The target is a type II toxin-antitoxin system VapC family toxin from an Acidobacteriota bacterium.

Target sequence: MSKPTSVLDSSAILAVLNAENGATNVEPLLSRSIVSSVNVAEVLTKLVERNISLKNALENFLKLGLKIVEFDVNQAAKVAELRPVTKHLGLSLGDRSCLSLAISENITAVTADKIWSSLNLCKVKVIR

Starting nanobody, numbered sequentially rather than by an antibody scheme: QVQLQESGGGLVQPGGSLRLSCAASGRTSRIRAMSWFRQAPGKEREFVAVARWFGGLLFYADSVQGRFTVSRDDAKNTVYLQMNSLKPEDTAVYYCAIKIPGQGGEFEEYWGQGTQVTVSA

Computed backbone of the complex, before any changes:
């Protein structure tokens, strides 16, 4: 994969998997996108909650062709560092995992959550 | 604008098979997803399977995984649900639904009228 241009939040990935509004804005990005393994866990959890078997959920996730970035202790520290500047927006661990990766790679964070547009931490694309 | 017609339902014994069809007509170019849902008497409508045109994605409810298979014929704008090893708990009205792109990244969703599947001795 050439240098990635985007990090996808769980909501952007779910929009593609579920054919939600905004999916067509994410689909062309997939071949140059990365995702934190924390967000992968969130996506698979949502699919399992909808009574899709884990095997089927994972198979379909992998067809998206995203590069998965494993979550390590260095990333954990960066996620914690984001808490003070994101506290007022109530961003989850998964949200901060996506954002910390986008900041570290100096690339766009892609989300369905409009509240991210108020951040000055990195470039944000809101898909709907 | 878009009409969906399910067919292939009927009465079958436990362990039997049926193949449901969902044929789309009207403005059907650029179908992006086709789904099957079912509703048993007194229960909420539940997801059965979906085929996404993007990426060749095929999702199945855990209760039907390994027994049901979705396939499609793009030339006929038709999706099939092959139902094998049928159980009495599969008894329901089966509905198909499609999504076609609209404006601004939105999808338009259309639903069929349903076809009855009954599994009993």

All structures and binding outcomes here are computed predictions, with no experimental measurement behind them.

What does G55K, in the nanobody's CDR2 loop, do to the starting design?

Result: Predicted binding is improved, and this candidate becomes the current lead. Gly55 only grazes the target's Lys63, whereas Lys55 lies against its Leu30 and Leu64. Binder Leu57 also reaches Leu64, while binder Phe107 leaves the target's Ala23. The lysine's hydrocarbon stem may help by covering the nonpolar leucines.

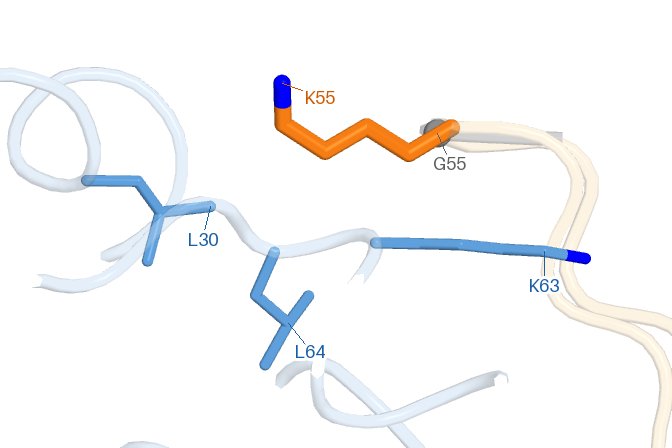
G55K beside target Leu30, Lys63 and Leu64, with the old side chain gray, the new one orange and target residues blue. Throughout, dashed lines are the polar contacts of just the one model drawn; the text counts only contacts that most of the models share.

How does the current lead respond to R52L, also in CDR2?

Result: The mutation is predicted to be helpful and is carried forward. Arg52 hydrogen-bonds to the target's Val16 backbone, touches Ala19 and forms a salt bridge with Glu27. Leu52 trades all this for packing on Leu17, and binder Lys55 loses target Leu30. A nonpolar side chain may suit this spot better than a charge that is costly to shield from water.

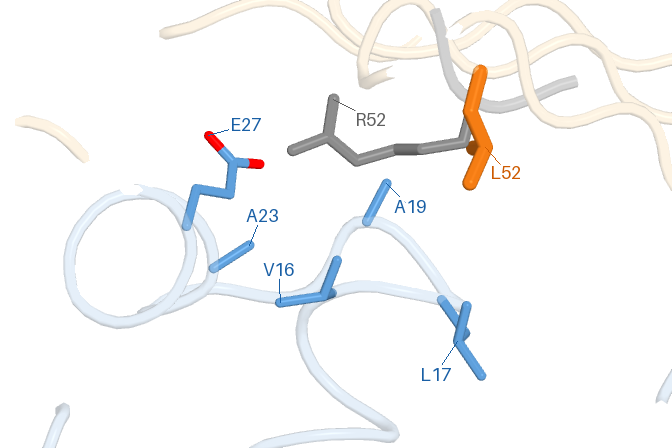
R52L with target Val16, Leu17, Ala19, Ala23 and Glu27.

What happens when F54V puts a smaller side chain in CDR2?

Result: Predicted binding is unchanged, so the current lead stays. Phe54 rests on the target's Val16, Glu27 and Leu30, and Val54 keeps the first two. Neither the aromatic ring nor its reach to Leu30 appears necessary.

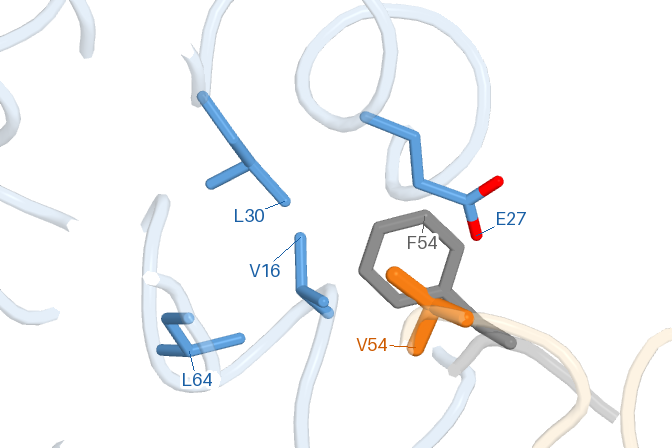
F54V with target Val16, Glu27, Leu30 and Leu64.

What is the effect of K55G, which restores the original glycine?

Result: The reversal is predicted to be harmless, though without a gain Lys55 is retained. Gly55 gives up the lysine's contact with target Leu64 and makes no lasting one of its own. The earlier benefit thus seems to depend on context, perhaps because Lys55 no longer reaches Leu30 once Leu52 is present.

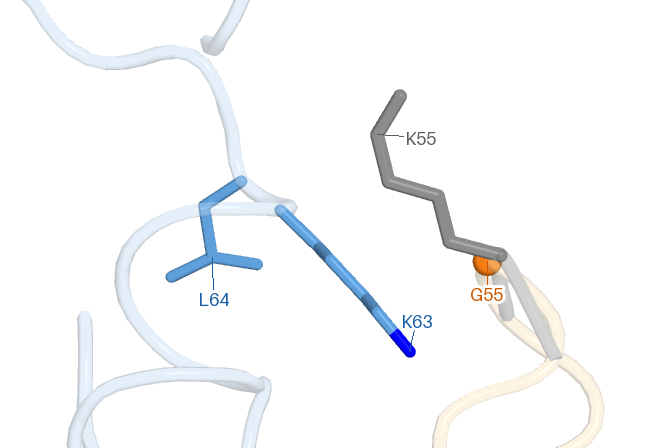
K55G with target Lys63 and Leu64.

How does a candidate with the polar substitution F54N fare?

Result: Predicted binding is sharply reduced, and the candidate is dropped. Asn54 still touches the target's Glu27 but loses both Val16 and Leu30. Since the similarly sized valine is tolerated, the likely problem is a polar amide facing a largely hydrophobic patch.

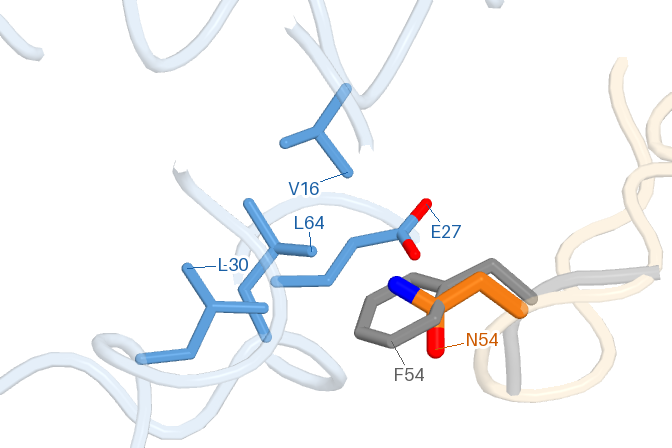
F54N with target Val16, Glu27, Leu30 and Leu64.

What follows from F54V/Q103R/E106K, which combines a CDR2 mutation with two in CDR3?

Result: Predicted binding holds level, and none is adopted. Val54 again sits on the target's Val16 and Glu27. Position 103 has no stable target contact as glutamine or arginine, and Lys106 leans on target Asn21 just as Glu106 does. Binder Gly105 gains a backbone hydrogen bond with target Gly22. The charge at 106 seems to matter little.

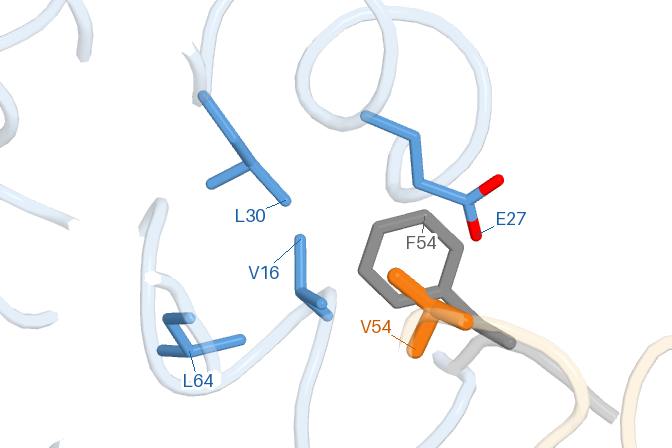
F54V from this candidate, with target Val16, Glu27, Leu30 and Leu64.

What does a positive charge in CDR2, from L57R, do?

Result: It is predicted to be neutral, and Leu57 stays. Arg57 keeps the leucine's packing on target Asn60 and Lys63, reaches Leu17, and hydrogen-bonds to Asn60 and the backbones of Val16 and Leu17. However, binder Leu52 loses target Leu17, and binder Lys99 loses its bond to the target's Asn18 backbone. Gains and losses may simply cancel.

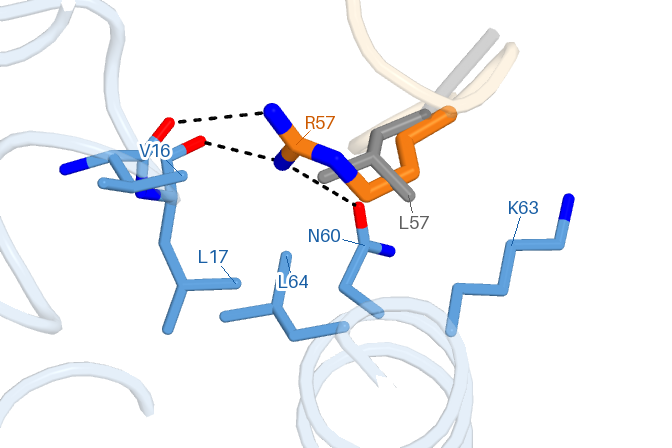
L57R with target Val16, Leu17, Asn60, Lys63 and Leu64.

How does L58I, at the next CDR2 position, compare with the current lead?

Result: Predicted binding is unchanged, and the mutation is not kept. Both residues hydrogen-bond through their backbone to the target's Asn56 and Asn60, an interaction that a similar side chain would be expected to preserve.

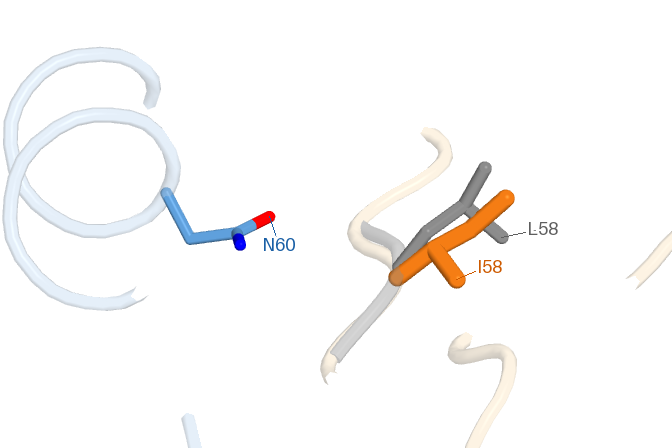
L58I with target Asn60.

And what about the same swap one residue earlier, L57I?

Result: This is predicted to be harmless but no help, so the current lead stands. Ile57 stays against target Asn60 and lets go of Lys63, whose partner is now a hydrogen bond from the backbone of binder Gly56. Position 57 appears to accept quite different side chains.

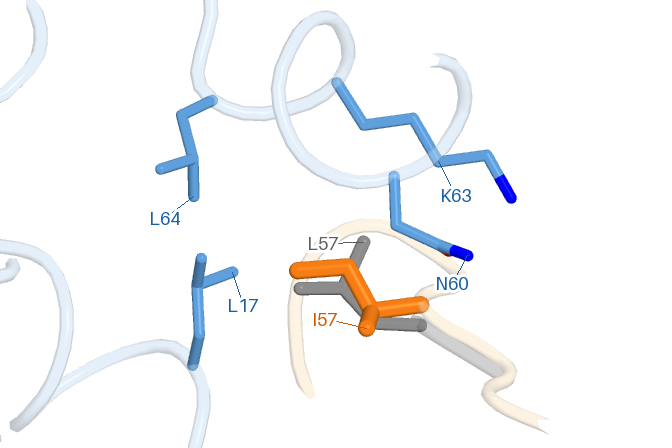
L57I with target Leu17, Asn60, Lys63 and Leu64.

What comes of R30N/F54V/G56D, spanning CDR1 and CDR2?

Result: Predicted binding stays about the same, and the set is left behind. Binder positions 30 and 56 make no persistent target contact before or after, which may be why their changes in charge pass unnoticed. Val54 once more retains the target's Val16 and Glu27 without Leu30.

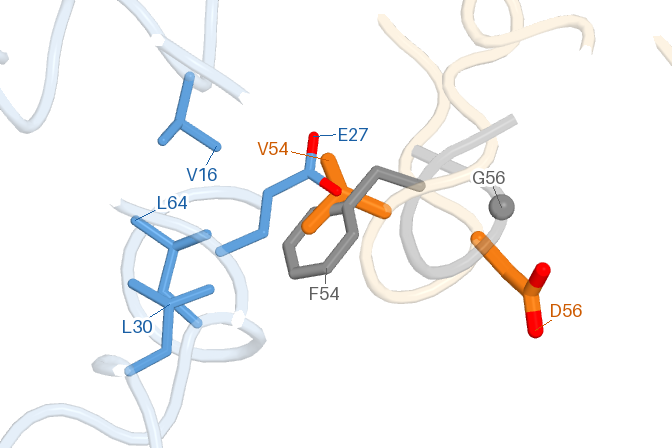
F54V and G56D with target Val16, Glu27, Leu30 and Leu64.

How does the current lead take F59R, in CDR2?

Result: The mutation is predicted to be very harmful and is rejected. Phe59 nestles among the target's Leu17, Leu47, Ile52 and Asn60. Arg59 loses all four and ends up against target Arg50, placing like charges together. The binder shifts, and its Phe54 moves from target Glu27 and Leu30 to Leu17 and Asn60. The ring probably anchors the interface in a hydrophobic pocket that is ill suited to a charge.

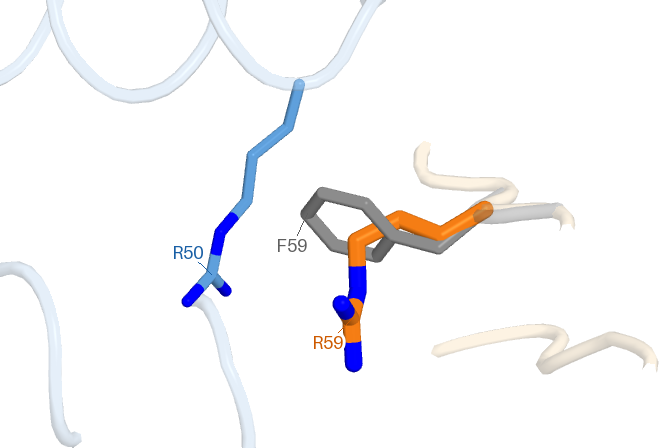
F59R with target Arg50, the old binder overlaid on the new pose.

What happens with arginine elsewhere in CDR2, through F54R?

Result: Predicted binding is greatly reduced, so Phe54 remains. Arg54 abandons the target's Val16, Glu27 and Leu30 and hydrogen-bonds to the backbones of Lys63 and Leu64, while binder Lys55 loses Leu64. The new bonds apparently cannot replace nonpolar cover over the patch.

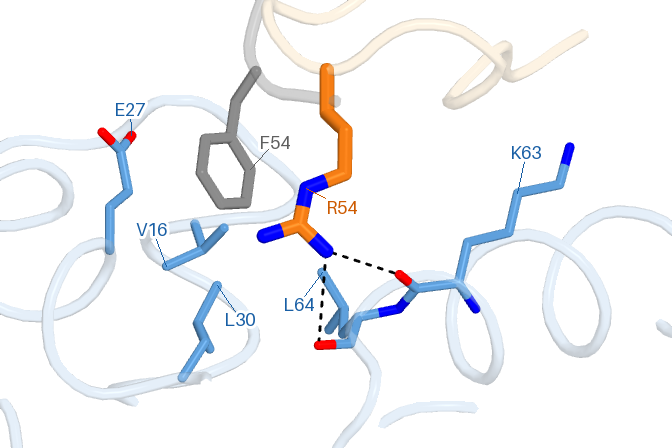
F54R with target Val16, Glu27, Leu30, Lys63 and Leu64.

How does F54R/L58I/K99R, which also alters CDR3, perform?

Result: Predicted binding is again much reduced, and the candidate is discarded. Arg54 touches only target Glu27. Ile58 preserves the backbone bonds to target Asn56 and Asn60, and Arg99 keeps the lysine's bonds to the target's Asn18 and Ala19 backbones while also packing on Ala19. F54R is the likely cause, since it is predicted to be very harmful alone and L58I is not.

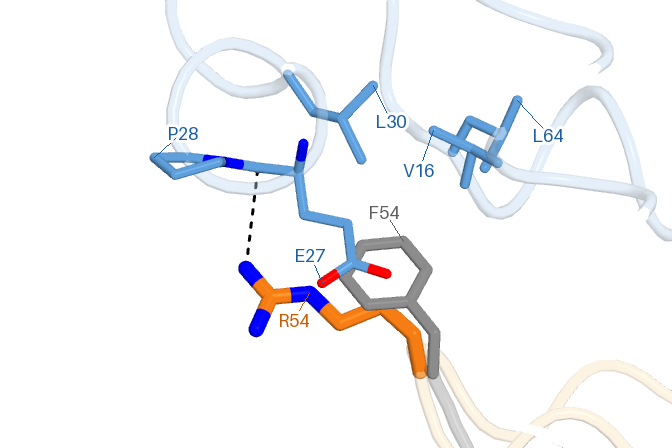
F54R from this candidate, with target Val16, Glu27, Pro28, Leu30 and Leu64.

What is the effect of W53K/F54V/P101A, across CDR2 and CDR3?

Result: Predicted binding is improved, and all three mutations enter the current lead. Neither Trp53 nor Lys53 holds a target contact, Val54 packs on target Val16 and Glu27, and Ala101 just brushes target Thr24, where the proline has no steady partner. Binder Gly105 gains a backbone bond with target Gly22, and binder Lys55 loses Leu64. These contacts do not explain the gain. F54V alone is neutral, and the other two are not tested separately, so no single mutation earns the credit.

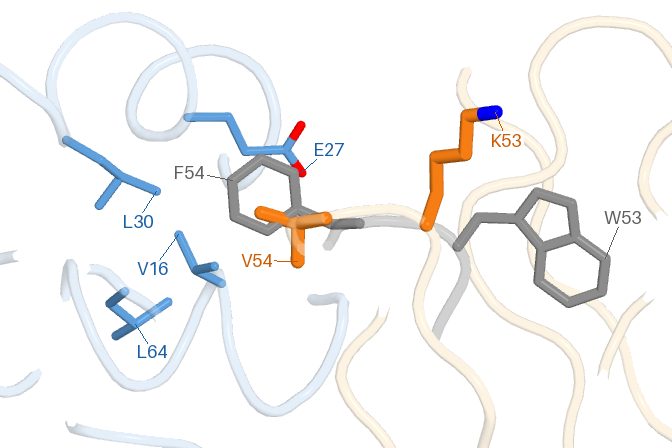
F54V and W53K with target Val16, Glu27, Leu30 and Leu64.

What does L52I do in this new background?

Result: Predicted binding is unchanged, and Leu52 is kept. Ile52 of the binder only skims the target's Val16 and Leu17, where the leucine packs on Leu17. Binder Val54 slips off target Val16, and binder Lys55 meets target Lys63. Hydrophobic bulk here may matter more than the exact fit.

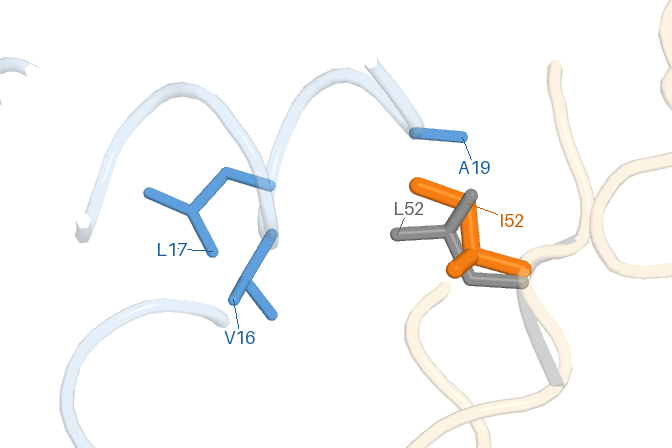
L52I with target Val16, Leu17 and Ala19.

How does L52G/L58R/E106S, in CDR2 and CDR3, compare?

Result: The combination is predicted to be harmful, and the current lead stays. Gly52 has no side chain to lay on target Leu17, although binder Leu57 now reaches that residue. Arg58 maintains the backbone bonds to target Asn56 and Asn60, while Ser106 has only slight contact with target Asn21. Lost packing at 52 is a plausible cause, but the three effects cannot be separated.

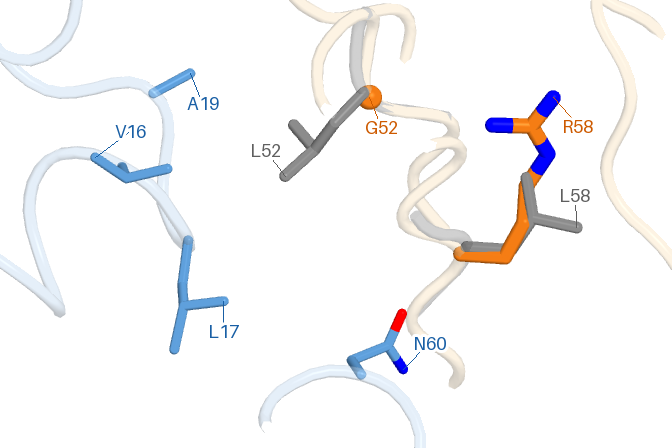
L58R and L52G with target Val16, Leu17, Ala19 and Asn60.

The best design overall carries R52L/W53K/F54V/G55K/P101A. Its predicted binding is greatly improved over the start, and its interface is modelled with confidence.

Final sequence: QVQLQESGGGLVQPGGSLRLSCAASGRTSRIRAMSWFRQAPGKEREFVAVALKVKGLLFYADSVQGRFTVSRDDAKNTVYLQMNSLKPEDTAVYYCAIKIAGQGGEFEEYWGQGTQVTVSA

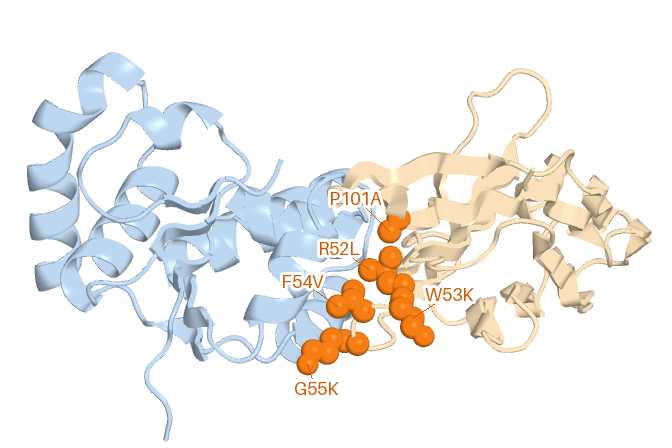
The final complex, with the target pale blue, the binder pale orange and side chains that differ from the start as orange spheres.

The predictions favor a binder whose CDR2 covers the target's hydrophobic surface. That means Phe59 in the pocket of target Leu17, Leu47, Ile52 and Asn60, leucine or isoleucine at binder position 52 near Leu17, and a nonpolar residue at 54, phenylalanine or valine, by target Val16 and Glu27.

Polar contacts surround this core in the final model. The backbones of binder Leu58 and Tyr60 bond to target Asn56, Leu58 also to Asn60, and the backbone of binder Asp62 to target Asn51. Binder Arg32 forms a salt bridge with target Glu27. In CDR3, Lys99, Gly105, Glu106 and Phe107 hold the target's stretch from Asn18 to Thr24. Binder positions 55, 57 and 58 tolerate the alternatives tried individually, although lysine at 55 helps in the starting background.

The predictions argue against arginine at 52, 54 or 59 and asparagine at 54, and less certainly against glycine at 52. On this target, extra hydrogen bonds are not predicted to make up for lost hydrophobic packing.